Biochemist: A tyrosine stands on one strand of the target, a DUF4189 domain-containing protein from Xanthomonas, and a helix of our 70-residue minibinder lies against it.

The target sequence is: MSAPPPRPTGEWIKTWVAIVNADSTQEAWASSRMLSKEQAEDDALDQCRVAGYKGCTVTFTYRNQCVAISSPSSGATQGGIAGRADLAKAKSAAVGICKKNGGSGCSVIYSECSEPVFKKF

The starting binder is: VHSLFDPLFDSNGNPVSDAEMRRRLRAMSREDLDRLRVALAASLARGGMSPELTAHYEAALEIASEIARQ

Folding the sequences together gives this model.
Amino acid sequence: MSAPPPRPTGEWIKTWVAIVNADSTQEAWASSRMLSKEQAEDDALDQCRVAGYKGCTVTFTYRNQCVAISSPSSGATQGGIAGRADLAKAKSAAVGICKKNGGSGCSVIYSECSEPVFKKF
Amino acid sequence: VHSLFDPLFDSNGNPVSDAEMRRRLRAMSREDLDRLRVALAASLARGGMSPELTAHYEAALEIASEIARQ
Repeated sequence: MSAPPPRPTGEWIKTWVAIVNADSTQEAWASSRMLSKEQAEDDALDQCRVAGYKGCTVTFTYRNQCVAISSPSSGATQGGIAGRADLAKAKSAAVGICKKNGGSGCSVIYSECSEPVFKKF
Repeated sequence: VHSLFDPLFDSNGNPVSDAEMRRRLRAMSREDLDRLRVALAASLARGGMSPELTAHYEAALEIASEIARQ
């Protein structure tokens, strides 16, 4: 006779990140490990708006997956942002976007694979 | 602090040295450091910055990423 299984004390929740840009600044804003898409987007938008910028816009949102960000060697053209289940695929996709935008010397400048957050009941 | 990018510049708006940057970024919470790394990369990917500002953001991202691995 075995003991009854322990009751779960929480759950693992995939998390969201949103990226916001604004019209007249070279800054960007990002949320961190939010529990929903809306929370992630609202958090990053609020940061931008509190800073006093106009045209705060969500430009990329991703959930608990691998993301890669690329840029060209000069910065004269836009780089790429891509999310994929696999890190290598995310990197390849991001570089591909950078090249499609006309970039030379495209390379990955940031990548990560997000982990879920444990949320207690 | 009005912006996660504030540590990158002194009170006159001039880029700080890499040594000062490292000190300032080490004082950030891990959550804020992670937010800054994504934001820096997003700005670099957006482009449209002077070569000087681009290089400064690149250095900041490298330093922030080094700290995040510690």

How do they fit together?

Structural biologist: Every structure and binding outcome here comes from prediction, not measurement. That tyrosine, target Y110, forms a largely nonpolar surface with I19, I69 and I109. The binder's third helix covers it with R37, V38, A41, A42 and L44. Toward one end of that helix, R35 makes a salt bridge with target D43. At the other, R46 meets target N21 and the loop carrying T25 and Q26.

Biochemist: The first trial combines R37K, A39M and A42H. Is this variant predicted to bind more strongly?

Structural biologist: No, it appears to bind more weakly. In the starting design, binder R37 rests on target Y110, A39 on A28, and A42 on I19. The variant cannot be placed reliably, so its contacts are unknown. Enlarging two alanines that face the target may crowd the interface, but no single change can be blamed. The start remains the working design.

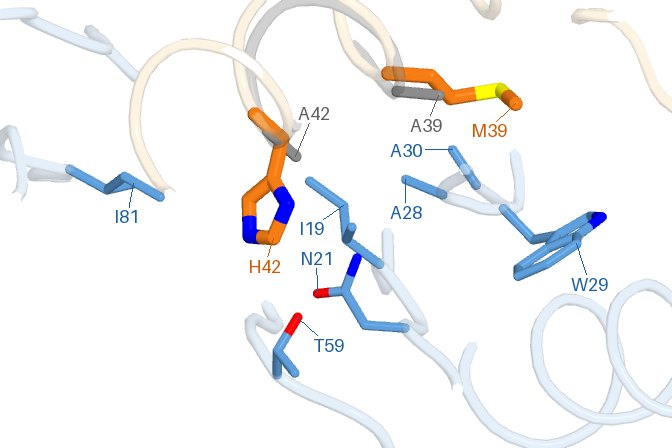
Binder changes A42H and A39M near target I19, A28 and W29, with old side chains gray, new ones orange and target residues blue. Dashes in these pictures mark polar contacts in a single prediction; the description keeps to bonds found in a majority of the models.

Biochemist: Is binding preserved with M49A?

Structural biologist: Yes, predicted binding is essentially preserved. Binder position 49 sits in the loop after the third helix, and alanine touches target Q26 as methionine does, which suggests the long side chain is dispensable. Elsewhere, binder R35 exchanges its salt bridge for hydrogen bonds to target Q47 and the A30 backbone. The change is not kept.

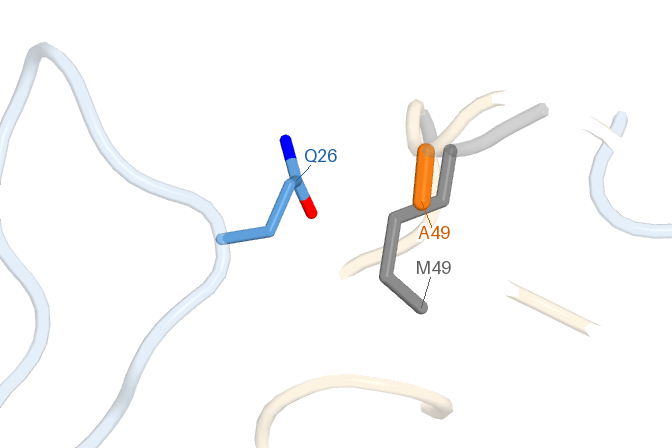
Binder change M49A beside target Q26.

Biochemist: What's the binding outcome of A42F?

Structural biologist: A predicted reduction. The phenylalanine keeps alanine's contact with target I19 and also reaches I81. However, binder S43 loses its hydrogen bond to the target A28 backbone, and binder A45 no longer nestles against target G79. The ring probably props the helix away from the surface, so alanine stays.

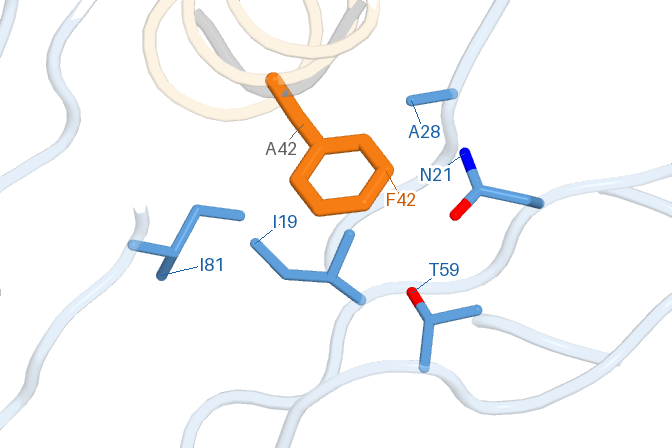
Binder change A42F among target I19, N21, A28 and I81.

Biochemist: Are R35F, R46K and Y57E together harmful or helpful to the complex?

Structural biologist: Very harmful, by prediction, and all are dropped. Phenylalanine cannot make binder R35's salt bridge to target D43. Lysine keeps the charge of R46 but lacks its flat, branched tip, and glutamate replaces a fourth-helix tyrosine that leans on target Q26. No dependable arrangement emerges, so I cannot say which loss matters most.

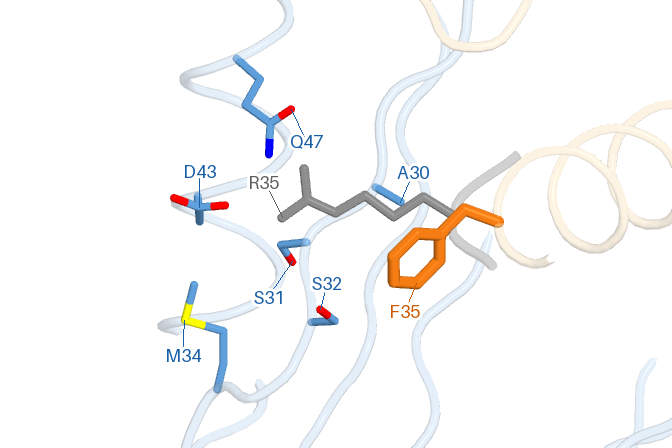
Binder change R35F near target S32, D43 and Q47.

Biochemist: Explain how A41I alters binding.

Structural biologist: It severely erodes predicted binding. Binder A41 tucks its methyl group among target I69, I109 and Y110. Isoleucine matches that greasy chemistry, yet the variant finds no convincing fit. The likely problem is space: a nonpolar site can already be full with an alanine. We keep A41.

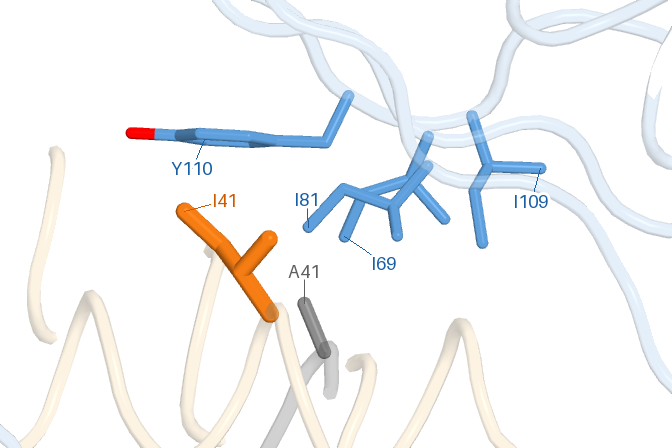
Binder change A41I among target I69, I81, I109 and Y110.

Biochemist: Would R46E bind less well than the working design?

Structural biologist: Yes, it is expected to bind far less well. Binder R46 lies against target N21 and donates a hydrogen bond to the T25 backbone. A glutamate side chain cannot donate that bond, and it brings negative charge toward target D23 and E27. Both explanations are inferences, since the variant's placement is uncertain. The change is discarded.

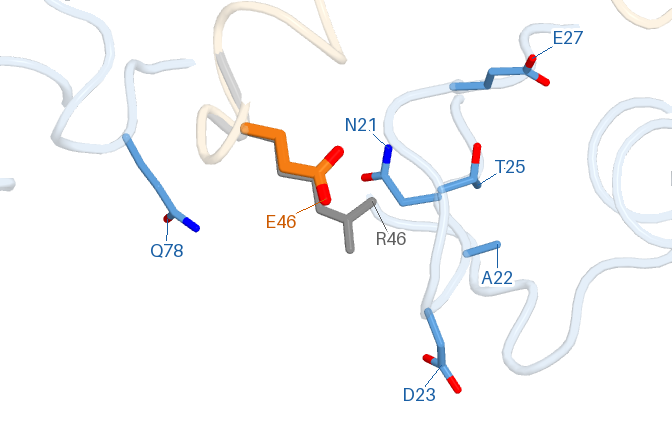
Binder change R46E, overlaid on the earlier design's pose, near target N21, D23, T25 and E27.

Biochemist: Is A39E predicted to bind more strongly?

Structural biologist: No, it appears to bind much more weakly. Binder A39 sits against target A28, and with glutamate there the complex has no well-defined geometry. An acid may be unwelcome so near the backbone carbonyls of that loop and target E27. The working design keeps its alanine.

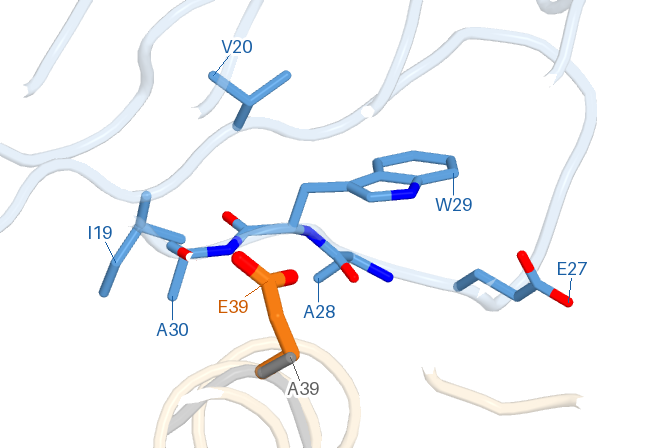
Binder change A39E, overlaid on the earlier design's pose, near target E27, A28 and W29.

Biochemist: Does binding survive E31R?

Structural biologist: Yes, in the model it is essentially preserved. Binder E31, early in the third helix, rests on target S32, whereas arginine only grazes S32 and R33. Reversing the charge makes little difference, which suggests that this edge position contributes little. E31 stays.

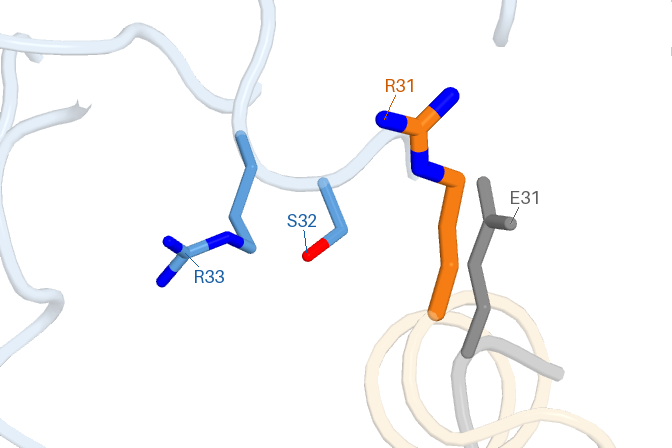
Binder change E31R beside target S32 and R33.

Biochemist: What's the outcome of A39R?

Structural biologist: No meaningful shift in computed binding. Where alanine simply touches target A28, arginine hydrogen-bonds to that residue's backbone and lies along W29. A long side chain can therefore fit, so glutamate's trouble here probably comes from charge more than size. The new contacts bring no clear gain, and the change is not adopted.

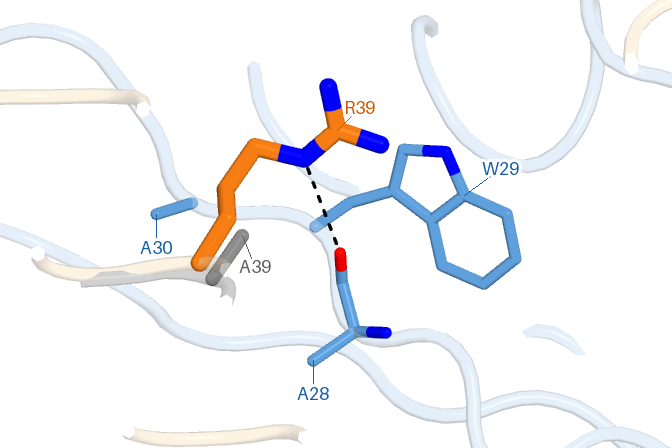
Binder change A39R beside target A28, W29 and A30.

Biochemist: Is D34Y harmful or helpful?

Structural biologist: Helpful, according to the prediction. Binder D34, on the third helix, has no lasting contact with the target. Tyrosine reaches target V17, S32, R33 and E112, and hydrogen-bonds to Y62 and E112. Its ring plausibly fills unused space while its hydroxyl finds polar partners, and an acid near target E112 is removed too. That seems to outweigh losses elsewhere, including the hydrogen bond from binder S3 to target E27. This becomes the working design.

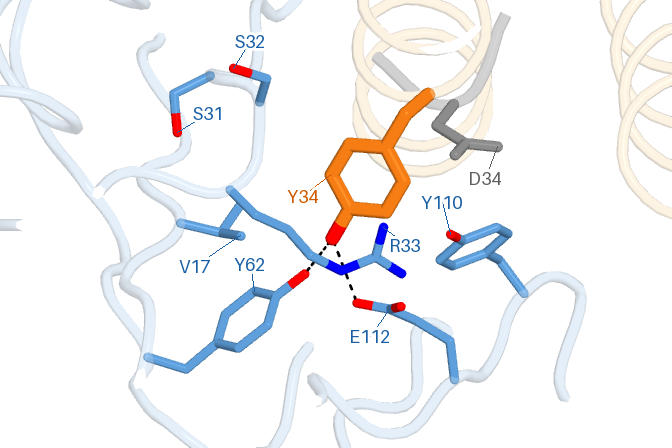
Binder change D34Y among target V17, S32, R33, Y62 and E112.

Biochemist: Briefly, what does R46N do to binding?

Structural biologist: It boosts predicted binding. In the working design, arginine lies against target N21 and Q26 and bonds to the backbone of A22 and T25. Asparagine stays against Q26 and hydrogen-bonds to N21 and the Q26 backbone. Set beside the glutamate result, this suggests that the site values a well-placed hydrogen-bond donor and does not require positive charge. N46 is carried forward with Y34.

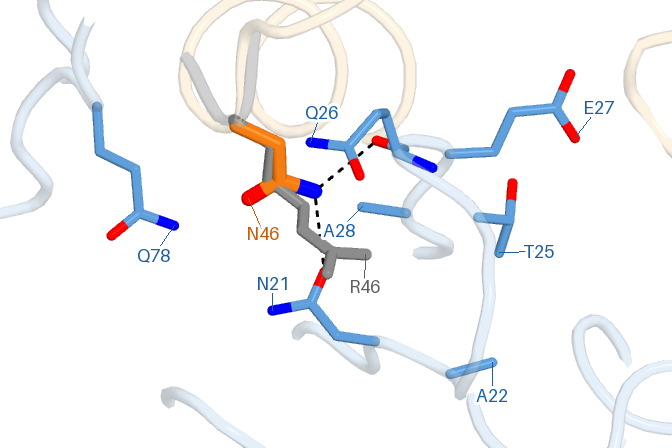
Binder change R46N near target N21, A22, T25 and Q26.

Biochemist: Would P7Q, N46R and M49A together bind less well than that design?

Structural biologist: No, the variant is expected to bind better. The restored arginine keeps a hydrogen bond to target N21 and regains the T25 backbone. Binder A49 touches target Q26, as methionine does, and adds a hydrogen bond to it from its own backbone. Position 7, in the binder's first helix, has no steady contact as either proline or glutamine.

Alone, M49A looks neutral and arginine looks poorer than asparagine, so the surrounding sequence seems to matter. None of these changes can take the credit by itself, and all enter the working design.

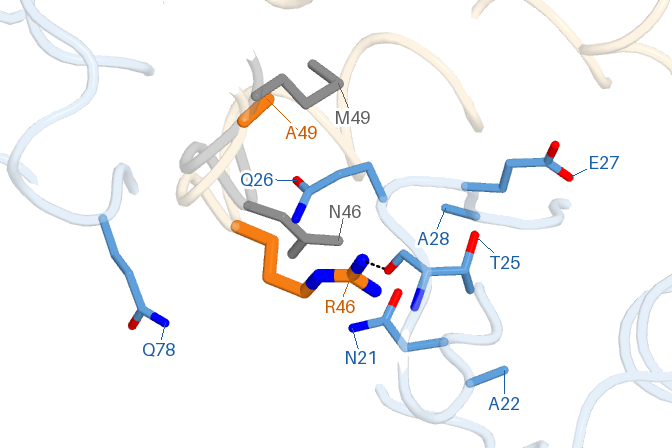
Binder changes N46R and M49A near target N21, T25 and Q26.

Biochemist: Is a variant with V38I, A49S and E58R predicted to bind more strongly?

Structural biologist: No, it appears comparable. Isoleucine covers the same target residues as valine: I19, A30 and Y110. Serine hydrogen-bonds to target Q26. Binder position 58, previously unengaged on the fourth helix, now bonds to target S71 and the P72 backbone. Meanwhile, binder R46 loses its bond to target N21. Gains and losses may cancel, and the working design is unchanged.

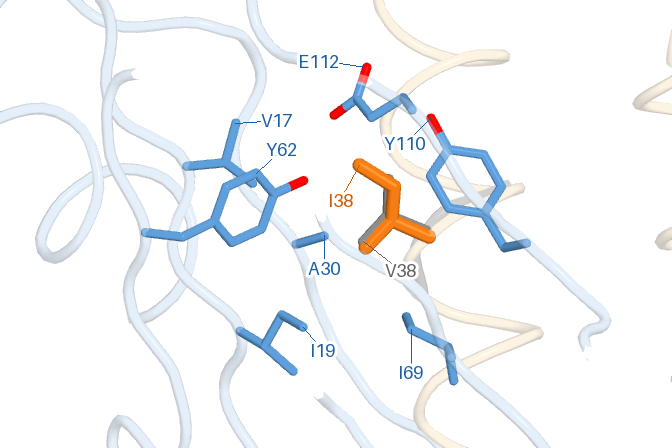
Binder change V38I among target I19, A30 and Y110.

Biochemist: Is binding preserved with E31Q, R46H and L61M?

Structural biologist: No, modelled binding is reduced. Glutamine reproduces binder E31's contacts with target S32. Histidine merely brushes target Q26 and Q78, without arginine's hydrogen bonds to N21 and T25. On the fourth helix, methionine meets target Y110 where leucine meets I109. The lost bonds at position 46 are a reasonable suspect, but this trial does not isolate them. None of the changes is kept.

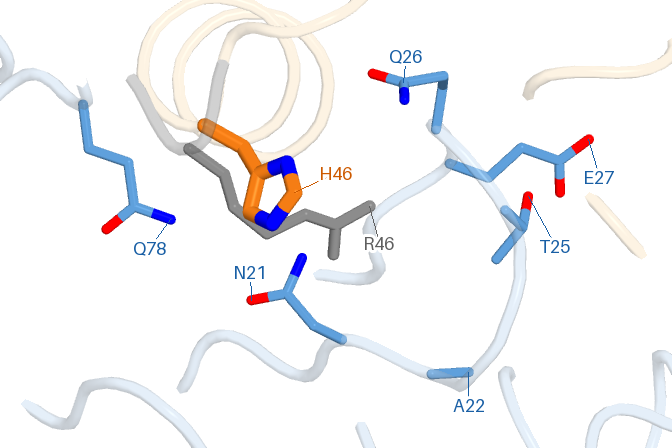
Binder change R46H near target N21, T25, Q26 and Q78.

Biochemist: What's the binding outcome of Y57M?

Structural biologist: A reduction, as computed. Binder Y57 only skims target Q26 and E27 in the working design, and methionine makes no persistent contact. Binder R46 also trades its bond to target N21 for one to the A22 backbone. The ring may help position its neighbours, though its own light contacts hardly explain the result. Tyrosine stays.

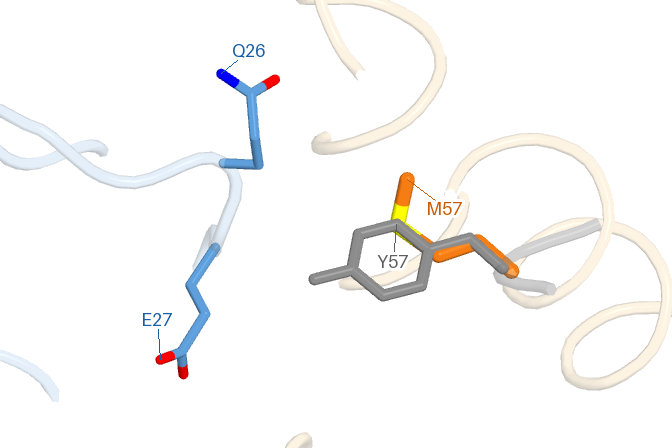
Binder change Y57M near target Q26 and E27.

Biochemist: Is A41Q harmful or helpful to the complex?

Structural biologist: It is predicted to be very harmful. Glutamine still touches target I69 and Y110 but loses I109. Binder R37 switches from lying on Y110 to hydrogen-bonding with it and forms a salt bridge with target E112, while binder Y34 loses its hold on E112. Since both a nonpolar and a polar replacement fare badly at position 41, size is the likeliest cause. The change is rejected.

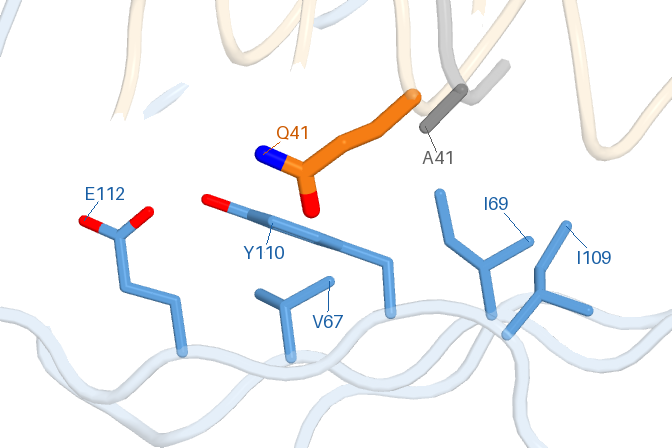
Binder change A41Q among target I69, I109, Y110 and E112.

Biochemist: Which design comes out best overall?

Structural biologist: The one carrying P7Q, D34Y and M49A, with position 46 back at arginine. It is predicted to bind far better than the start, and its interface is modelled with confidence.

Its sequence is: VHSLFDQLFDSNGNPVSDAEMRRRLRAMSREDLYRLRVALAASLARGGASPELTAHYEAALEIASEIARQ

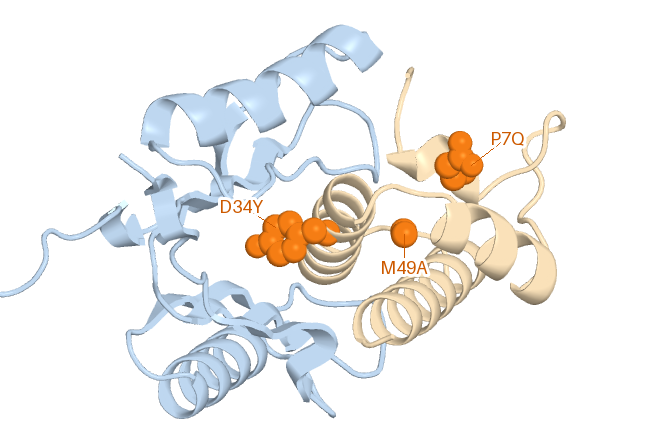
The whole final complex, with the target pale blue, the binder pale orange, and the side chains changed by P7Q, D34Y and M49A as orange spheres.

Biochemist: So what does this target want from a binder?

Structural biologist: The predictions favor a helix lying close against target I19, I69, I109 and Y110, with alanines at binder positions 41 and 42 and a modest nonpolar side chain, such as valine, at 38. Beside that core, they favor a tyrosine at 34 that reaches target Y62 and E112. At binder position 46, they favor arginine or asparagine, hydrogen-bonding to target N21 and the neighbouring loop backbone.

The best design also keeps binder R35 opposite target D43, though that pairing is never tested alone, and tyrosine is preferred to methionine at 57. Binder positions 31 and 49 look more forgiving. The things to avoid are extra bulk at 41 or 42 and glutamate at 39 or 46, where the binder faces the loop carrying target E27.